# Substitutions in a minibinder against an Oceanospirillaceae phosphatase-like domain protein

The target was the beta-lactamase hydrolase-like protein phosphatase-like domain-containing protein from Oceanospirillaceae.

Target sequence: MSNVVQLDDSYFVAPQLVEADLVSLKSQGFERIINNRPEAESADQPAGESIRAAAEVLGMEYVSNAIDLSKLSQEQVDFQRTALLENKKTLAFCRTGTRSSVLWVLLENGKGGESSDLIAYVSGKGFDLSRCAVAMAPLLKV

Starting binder sequence: MPNLSPEEETALRKIAEIAHRRIAEQARRNPYKAGAYRGGRYARFFSVEAFFEEILREYRESQ

Predicted starting complex, target first:
Amino acid sequence: MSNVVQLDDSYFVAPQLVEADLVSLKSQGFERIINNRPEAESADQPAGESIRAAAEVLGMEYVSNAIDLSKLSQEQVDFQRTALLENKKTLAFCRTGTRSSVLWVLLENGKGGESSDLIAYVSGKGFDLSRCAVAMAPLLKV
Amino acid sequence: MPNLSPEEETALRKIAEIAHRRIAEQARRNPYKAGAYRGGRYARFFSVEAFFEEILREYRESQ
């Protein structure tokens, strides 16, 4: 059973997936998988190509947008936004779901959402972004 | 206990086939990553069948 957390109608976050999880996600109506985790962060980490294979076999779109918070850039935020333009039920994952939640906050802030409200919202969903504040600050809109 | 449908089993076998091939190819093309694959998650995935059995085990354990 995966720890899937819904952030909005179409955007869900989760910790690292394994190949078998995608069968369950397909049955739940997911249409897109976004991998926000850099390759080889740990020895037991599934390869991105293995998750891509699972998504492709099951007919789900697969997108790779790897996030290292120390190098988080507007380009990666823009890429996530572009990947989400077509409205599809989406599961974005990284190691814990936190980086995928950071991206969601930045996207909603870019649409006019107040950053402090958005950060409080994802905190209530279980994602403490306090350690991400330095990386996020230059990308937040006032 | 949820039963694995024939379509789901076929999908898991195809996933194992494709993933095994891609991981082996990536390891060959990138020697730095070859050690991670041999010592990591995929150390037991030396064949398509072994890969399939592990994915199936994970699926059953997640139900």
């Amino acid at each position: 059973m995966s720890n899937v957390v819904q952030l909005d109608d179409s955007y869900f976050v989760a910790p690292q997936l394994v190949e078998a999880d995608l069968v369950s996600l397909k049955s739940q109506g997911f249409e897109r998988i976004i991998n926000n985790r850099p390759e080889a962060e740990s020895a037991d980490q599934p390869a991105g190509e293995s998750i891509r294979a699972a998504a492709e076999v099951l007919g789900m779109e697969y997108v790779s947008n790897a996030i290292d918070l120390s190098k988080l850039s507007q380009e990666q935020v823009d890429f996530q936004r572009t990947a989400l333009l077509e409205n599809k039920k989406t599961l974005a994952f990284c190691r814990t779901g936190t980086r995928s939640s950071v991206l969601w906050v930045l996207l909603e802030n870019g649409k006019g959402g107040e950053s402090s409200d958005l950060i409080a919202y994802v905190s209530g969903k279980g994602f403490d972004l306090s350690r991400c504040a330095v990386a996020m600050a230059p990308l937040l809109k006032v | 206990m949820p039963n694995l449908s024939p379509e789901e089993e076929t999908a898991l076998r195809k996933i194992a086939e494709i993933a095994h091939r891609r991981i082996a190819e990536q390891a060959r093309r990138n020697p730095y990553k070859a050690g991670a694959y041999r010592g990591g998650r995929y150390a037991r995935f030396f064949s398509v069948e072994a890969f399939f059995e592990e994915i199936l085990r994970e699926y059953r354990e997640s139900q």

Nothing was measured at the bench; all structures and effects on binding were computed predictions.

Trial 1. With p.Lys14Leu and p.Ile18Thr, the binder was expected to bind much less tightly than the starting design, which remained the parent sequence. In the binder's first helix, Lys14 had rested against target Val57 and Ile18 against target Ala53. The variant could not be placed reliably on the target. A smaller, polar threonine may have covered the alanine poorly, though neither substitution was tested alone.

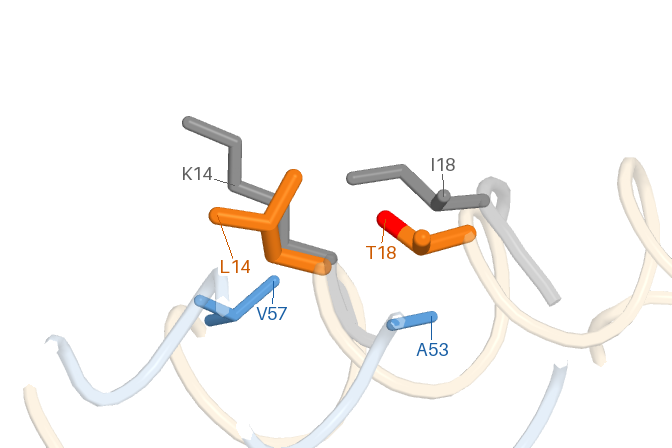
Substitutions p.Ile18Thr and p.Lys14Leu overlaid on the parent pose, with old side chains gray, new ones orange, and target Ala53 and Val57 blue. Dashes in these pictures mark polar contacts in a single prediction; the description keeps to bonds found in a majority of the models.

Trial 2. Calculations indicated that p.Ala19Ile with p.Arg22Leu strongly disfavored complex formation. Binder Ala19 had sat against target Ser50, while Arg22, a helical turn away, formed salt bridges with target Glu49 and Glu56. No dependable binding mode emerged. Leucine could not pair with those carboxylates, and isoleucine may have been too bulky for the alanine's space.

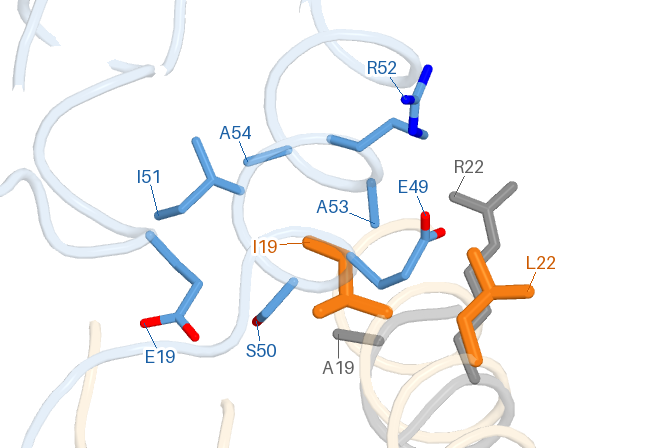
Substitutions p.Arg22Leu and p.Ala19Ile overlaid on the parent pose, with target Glu49, Ser50 and Ala53.

Trial 3. The prediction for p.Thr10Ala, p.Ala11Leu, p.Tyr32Glu and p.Gly35Glu was a large gain in affinity, and this variant became the parent sequence. Binder Ala11 had only grazed target Val57 and Leu58, whereas Leu11 packed against Leu58; binder Ile23 also gained contact with target Ser50. Binder positions 10, 32 and 35 had no steady target contact before or after. Added hydrophobic contact was one possible cause, but indirect effects of the other three substitutions could not be excluded.

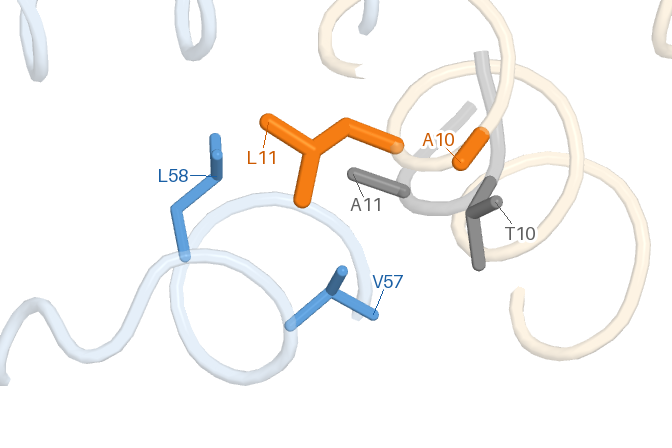
Substitutions p.Ala11Leu and p.Thr10Ala, with target Val57 and Leu58.

Trial 4. Together, p.Arg22Met, p.Arg41Leu, p.Phe51His and p.Tyr59Phe were predicted to disfavor complex formation heavily. Arg41, in a binder loop, had lain across target Val18, Asp44 and Pro46 and formed a salt bridge with target Glu19. In the binder's third helix, Phe51 had touched that glutamate, and Tyr59 had covered target Ala20 and Val23. The variant's placement was uncertain, plausibly because replacing both arginines left three acidic target residues without their salt-bridge partners.

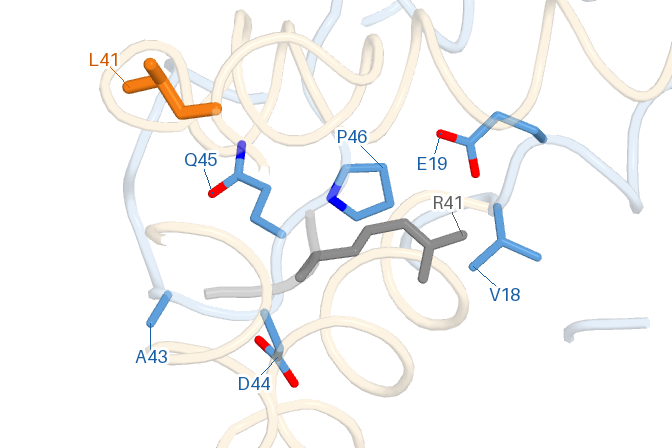
Substitution p.Arg41Leu overlaid on the parent pose, with target Val18, Glu19, Asp44 and Pro46.

Trial 5. Given p.Lys14His and p.Glu58Tyr, the binder was predicted to bind the target far worse. Binder Lys14 had contacted target Val57, and binder Glu58 had leaned on target Val18, close to the like charge of target Glu19. Although that repulsion was removed, no credible complex was obtained. Rigid rings may have fitted these sites less well than flexible side chains.

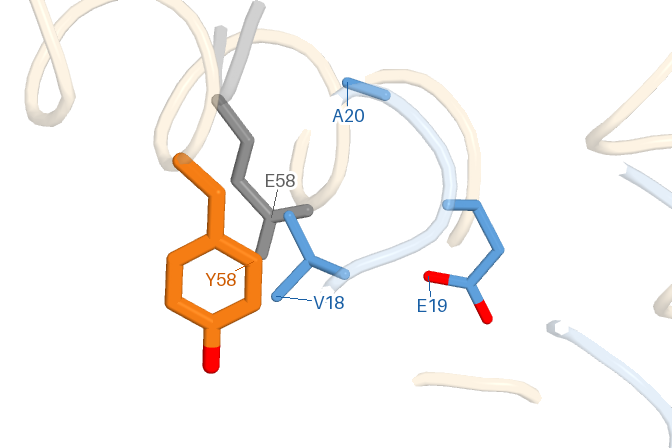
Substitution p.Glu58Tyr, with target Val18, Glu19 and Ala20.

Trial 6. With p.Gly39Ile, p.Tyr42Met, p.Glu58Asn and p.Ser62Ile, much weaker binding was expected. Binder Tyr42, in the loop, had packed against target Pro46 and Ala47 and hydrogen-bonded to target Glu19 and the Ala47 backbone; methionine merely brushed the target loop. Binder Ile62 replaced a backbone hydrogen bond to target Met1 with packing, while Ile39 and Asn58 touched much the same residues as their predecessors. The salt bridge from binder Arg22 to target Glu49 also disappeared. Loss of the tyrosine's bonds was a likely contributor.

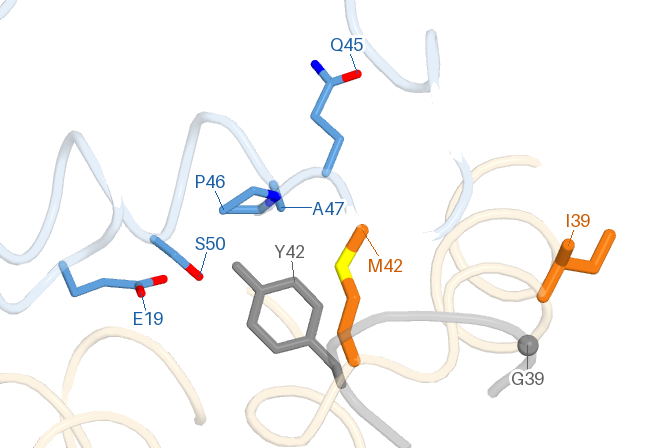
Substitutions p.Tyr42Met and p.Gly39Ile, with target Glu19, Gln45, Pro46 and Ala47.

Trial 7. Calculations indicated that p.Leu12Val, p.Lys14Arg, p.Glu58Leu and p.Tyr59Glu greatly disfavored complex formation. All four original binder residues had touched nonpolar target side chains: Leu12 lightly at Val23, Lys14 at Val57, Glu58 at Val18, and Tyr59 at Ala20 and Val23. The new contacts could not be established. Putting a carboxylate where the tyrosine had covered a hydrophobic patch may have been particularly costly.

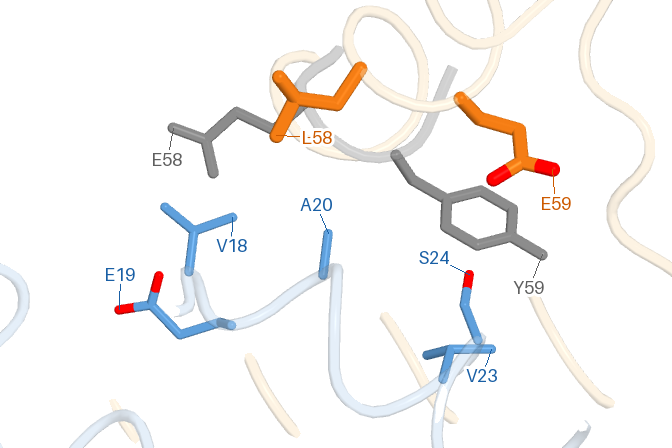
Substitutions p.Glu58Leu and p.Tyr59Glu overlaid on the parent pose, with target Val18, Glu19, Ala20 and Val23.

Trial 8. For p.Gln26Met with p.Arg41Val, the computed result was a large loss in affinity. Binder Met26 preserved the glutamine's contact with target Glu49. Binder Val41, however, reached only target Asp44, losing the salt bridge to target Glu19 and the backbone bond to target Ala43. Neighboring binder Tyr42 lost both hydrogen bonds, suggesting that the arginine had also helped position the loop.

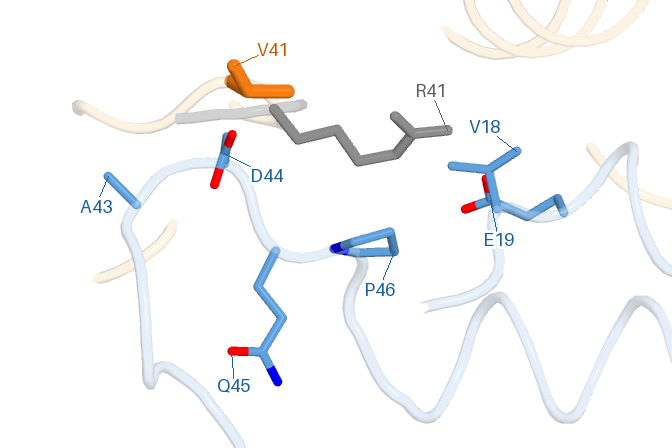
Substitution p.Arg41Val, with target Val18, Glu19, Ala43, Asp44 and Pro46.

Trial 9. As modelled, p.Ile15Trp with p.Ile23Val sharply disfavored complex formation. Binder Ile15 had nestled against Ala54 and Val57 on a target helix, and binder Ile23 had met target Ser50. The variant had no well-defined position on the target. Tryptophan was possibly too large to fit between the helices, although the shorter valine may also have given up useful contact.

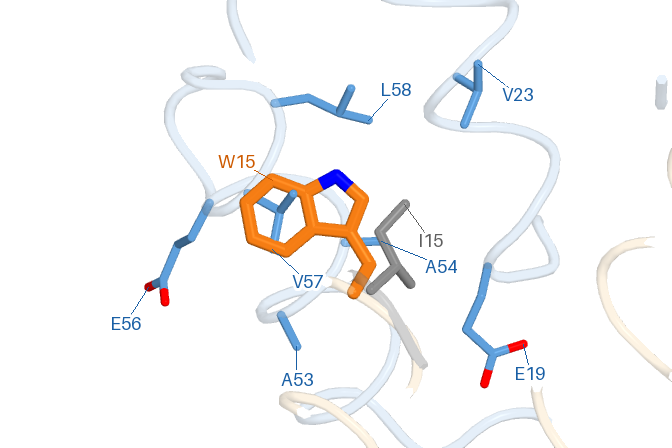
Substitution p.Ile15Trp overlaid on the parent pose, with target Ala54, Val57 and Leu58.

Trial 10. Given p.Ile15Val and p.Gln26His, the binder was expected to bind the target much worse. Binder Val15 still contacted target Ala54 and Val57, and binder His26 still contacted target Glu49, but that glutamate lost its salt bridge to binder Arg22. Histidine may have disturbed the pairing, or valine may have filled its site less completely. The contacts only partly explained so large a drop.

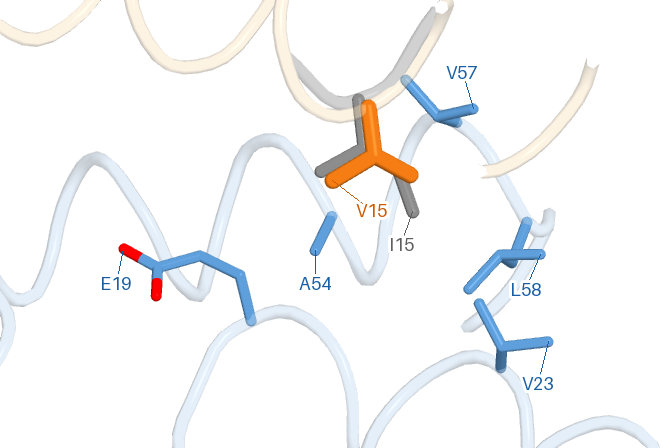
Substitution p.Ile15Val, with target Glu19, Ala54 and Val57.

Trial 11. With p.Leu12Phe, p.Gly40Val, p.Tyr42Val and p.Ser62Tyr, predicted binding was far weaker. Binder Leu12 and Gly40 had made glancing contacts with target Val23 and Ala43, respectively, and binder Ser62 had shared a backbone hydrogen bond with target Met1. No trustworthy arrangement was found for the variant. Valine could not reproduce the side-chain hydrogen bonds of binder Tyr42, and replacing glycine may have strained the same loop.

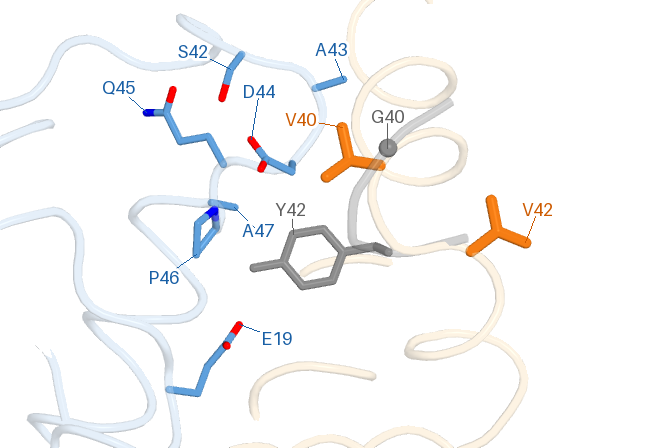
Substitutions p.Tyr42Val and p.Gly40Val overlaid on the parent pose, with target Glu19, Ala43, Pro46 and Ala47.

Trial 12. Calculations indicated that p.Pro2Ser with p.Gly39Arg favored complex formation, and both entered the parent sequence. Binder position 2 made no lasting target contact in either form, and Arg39 in the second helix, like the glycine, only skimmed target Ala43. Binder Glu58 lost its packing against target Val18. These contacts did not explain the gain.

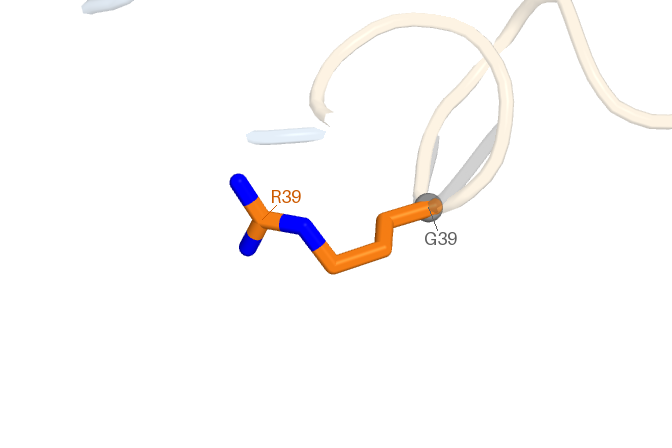
Substitution p.Gly39Arg, with no target residue near enough to be drawn.

Trial 13. The prediction for p.Lys14Arg with p.Glu58Asn was a large loss in affinity. Binder Asn58 packed against target Val18 and hydrogen-bonded to target Glu19, replacing a repulsion. However, binder Arg14 kept little of the lysine's contact with target Val57, and the binder shifted. Some packing was gained, but binder Arg22, Ile23 and Arg41 lost contact with target Ala53, Ser50 and Val18, respectively. One attractive local bond apparently did not offset the wider rearrangement.

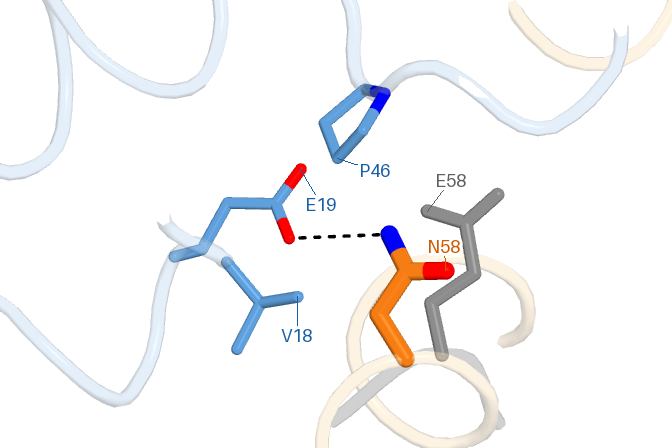
Substitution p.Glu58Asn, with the parent overlaid on the new pose and target Val18, Glu19 and Pro46 drawn.

Trial 14. Together, p.Lys14Ile, p.Phe45Ala, p.Tyr59Arg and p.Gln63Arg were computed to disfavor complex formation strongly. Binder Ile14 retained contact with target Val57. Binder Arg59 kept target Ala20 but lost Val23, and binder Arg63 lost the glutamine's slight contact with target Ser24. Binder Phe51 also came away from target Glu19. Poorer hydrophobic coverage may have mattered, and binder Phe45, though without steady target contact, may have supported the fold.

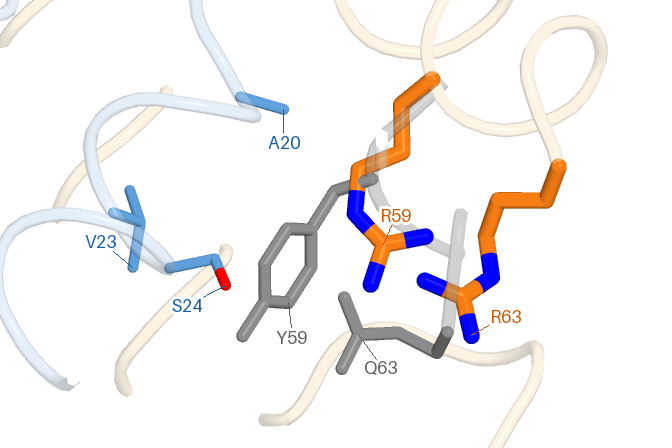
Substitutions p.Tyr59Arg and p.Gln63Arg, with target Ala20, Val23 and Ser24.

Trial 15. Given p.Leu11Ala and p.Ala19Ser, the binder was predicted to bind the target better, and the variant became the parent sequence. Binder Ser19 kept the alanine's packing against target Ser50 and added hydrogen bonds to its side chain and backbone. Binder Ala11 had only light contacts, but binder Leu12 now packed against target Ala20 and Val23, and binder Ile15 against target Glu19. A small hydroxyl group plausibly suited this close, polar site, and the leucine from trial 3 appeared dispensable here.

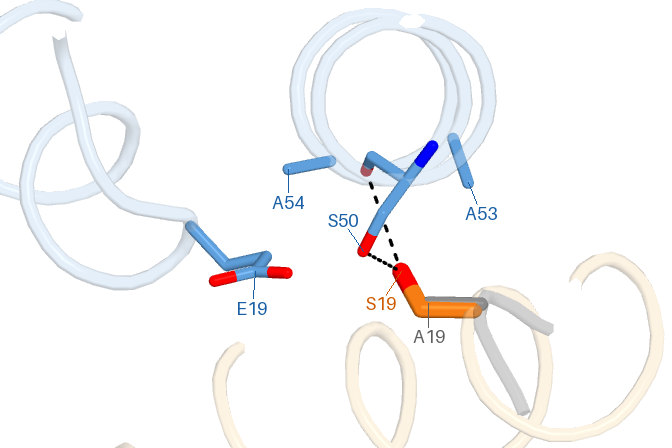
Substitution p.Ala19Ser, with target Glu19, Ser50, Ala53 and Ala54.

Trial 16. With p.Met1Ser, p.Ser19Ala, p.Ile23Asp and p.Ser62His, the binder was expected to bind far less tightly. Binder Ala19 lost both hydrogen bonds to target Ser50, and binder Asp23 lost the isoleucine's packing there; binder position 1 remained unengaged. In a shifted pose, binder His62 hydrogen-bonded to target Ser24, but binder Arg22 lost its salt bridge to target Glu49. Disruption around target Ser50 probably outweighed the new contacts.

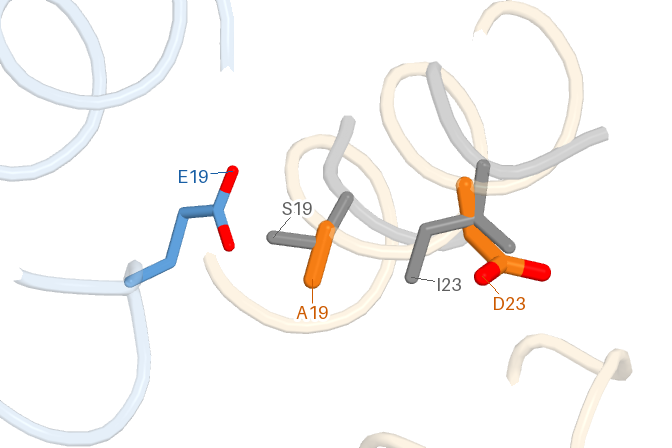
Substitutions p.Ser19Ala and p.Ile23Asp, with the parent overlaid on the new pose and target Glu19 drawn.

Trial 17. Calculations indicated that p.Ser19Ala with p.Ala50Glu strongly disfavored complex formation. The hydroxyl that had bonded to target Ser50 was removed, and the variant could not be positioned with confidence. Earlier parents had bound in the models with Ala19, so the glutamate may have contributed, perhaps by disturbing the binder's third helix, where Ala50 had made no steady target contact.

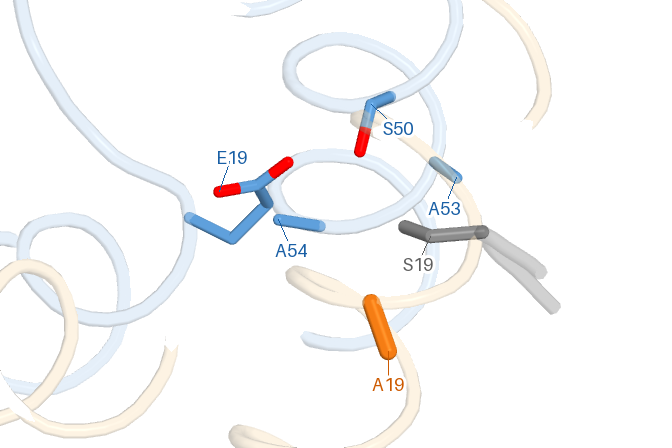
Substitution p.Ser19Ala overlaid on the parent pose, with target Glu19, Ser50 and Ala54.

Trial 18. For p.Tyr42Phe with p.Glu58Gln, the computed result was a large loss in affinity. Binder Phe42 retained neither the tyrosine's hydrogen bonds nor its packing against target Pro46 and Ala47. Binder Gln58 removed the like charge near target Glu19 but only grazed target Ala20. The binder moved, and its Ser19 lost both bonds to target Ser50. This suggested that the tyrosine hydroxyl helped fix the pose, although its removal was not tested alone.

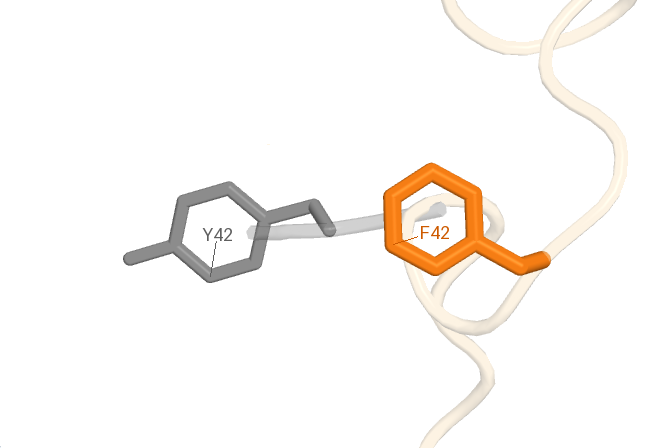
Substitution p.Tyr42Phe, with the parent overlaid on the new pose and no target residue near enough to be drawn.

The best design was that of trial 15, predicted to bind far better than the start. It carried p.Pro2Ser, p.Thr10Ala, p.Ala19Ser, p.Tyr32Glu, p.Gly35Glu and p.Gly39Arg, and its interface was modelled with confidence.

Final binder sequence: MSNLSPEEEAALRKIAEISHRRIAEQARRNPEKAEAYRRGRYARFFSVEAFFEEILREYRESQ

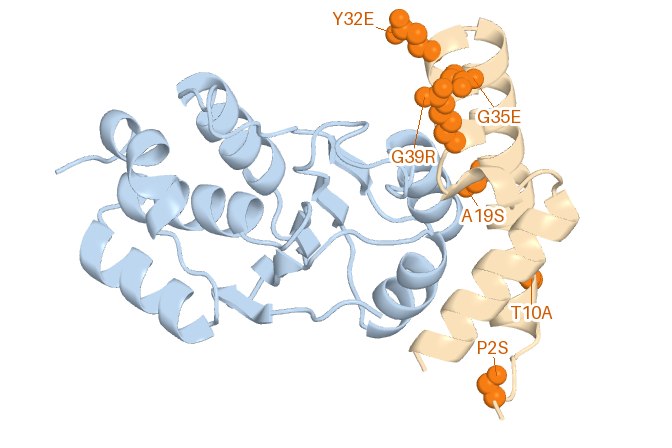
The final complex, with the target pale blue, the binder pale orange and side chains differing from the start as orange spheres.

Overall, the predictions favored arginines facing the target's acidic residues: binder Arg22 for target Glu49 and Glu56, and binder Arg41 for target Glu19. They also favored two hydroxyl groups, with binder Tyr42 linking target Glu19 to the Ala47 backbone and the compact binder Ser19 bonding to target Ser50. Around these, the preferred designs kept medium-sized hydrophobic residues on the first helix (Leu12, Ile15, Ile18 and Ile23), binder Lys14 against target Val57, binder Phe51 against target Glu19, and binder Tyr59 over target Ala20 and Val23.

The predictions disfavored variants that removed either salt-bridging arginine or replaced Tyr42, resized binder position 15, put bulk at 19, or placed charge at 23 or 59. No variant that removed the apparent repulsion at binder Glu58 improved on its parent. Because every trial combined substitutions, each of these preferences remained an inference from grouped changes.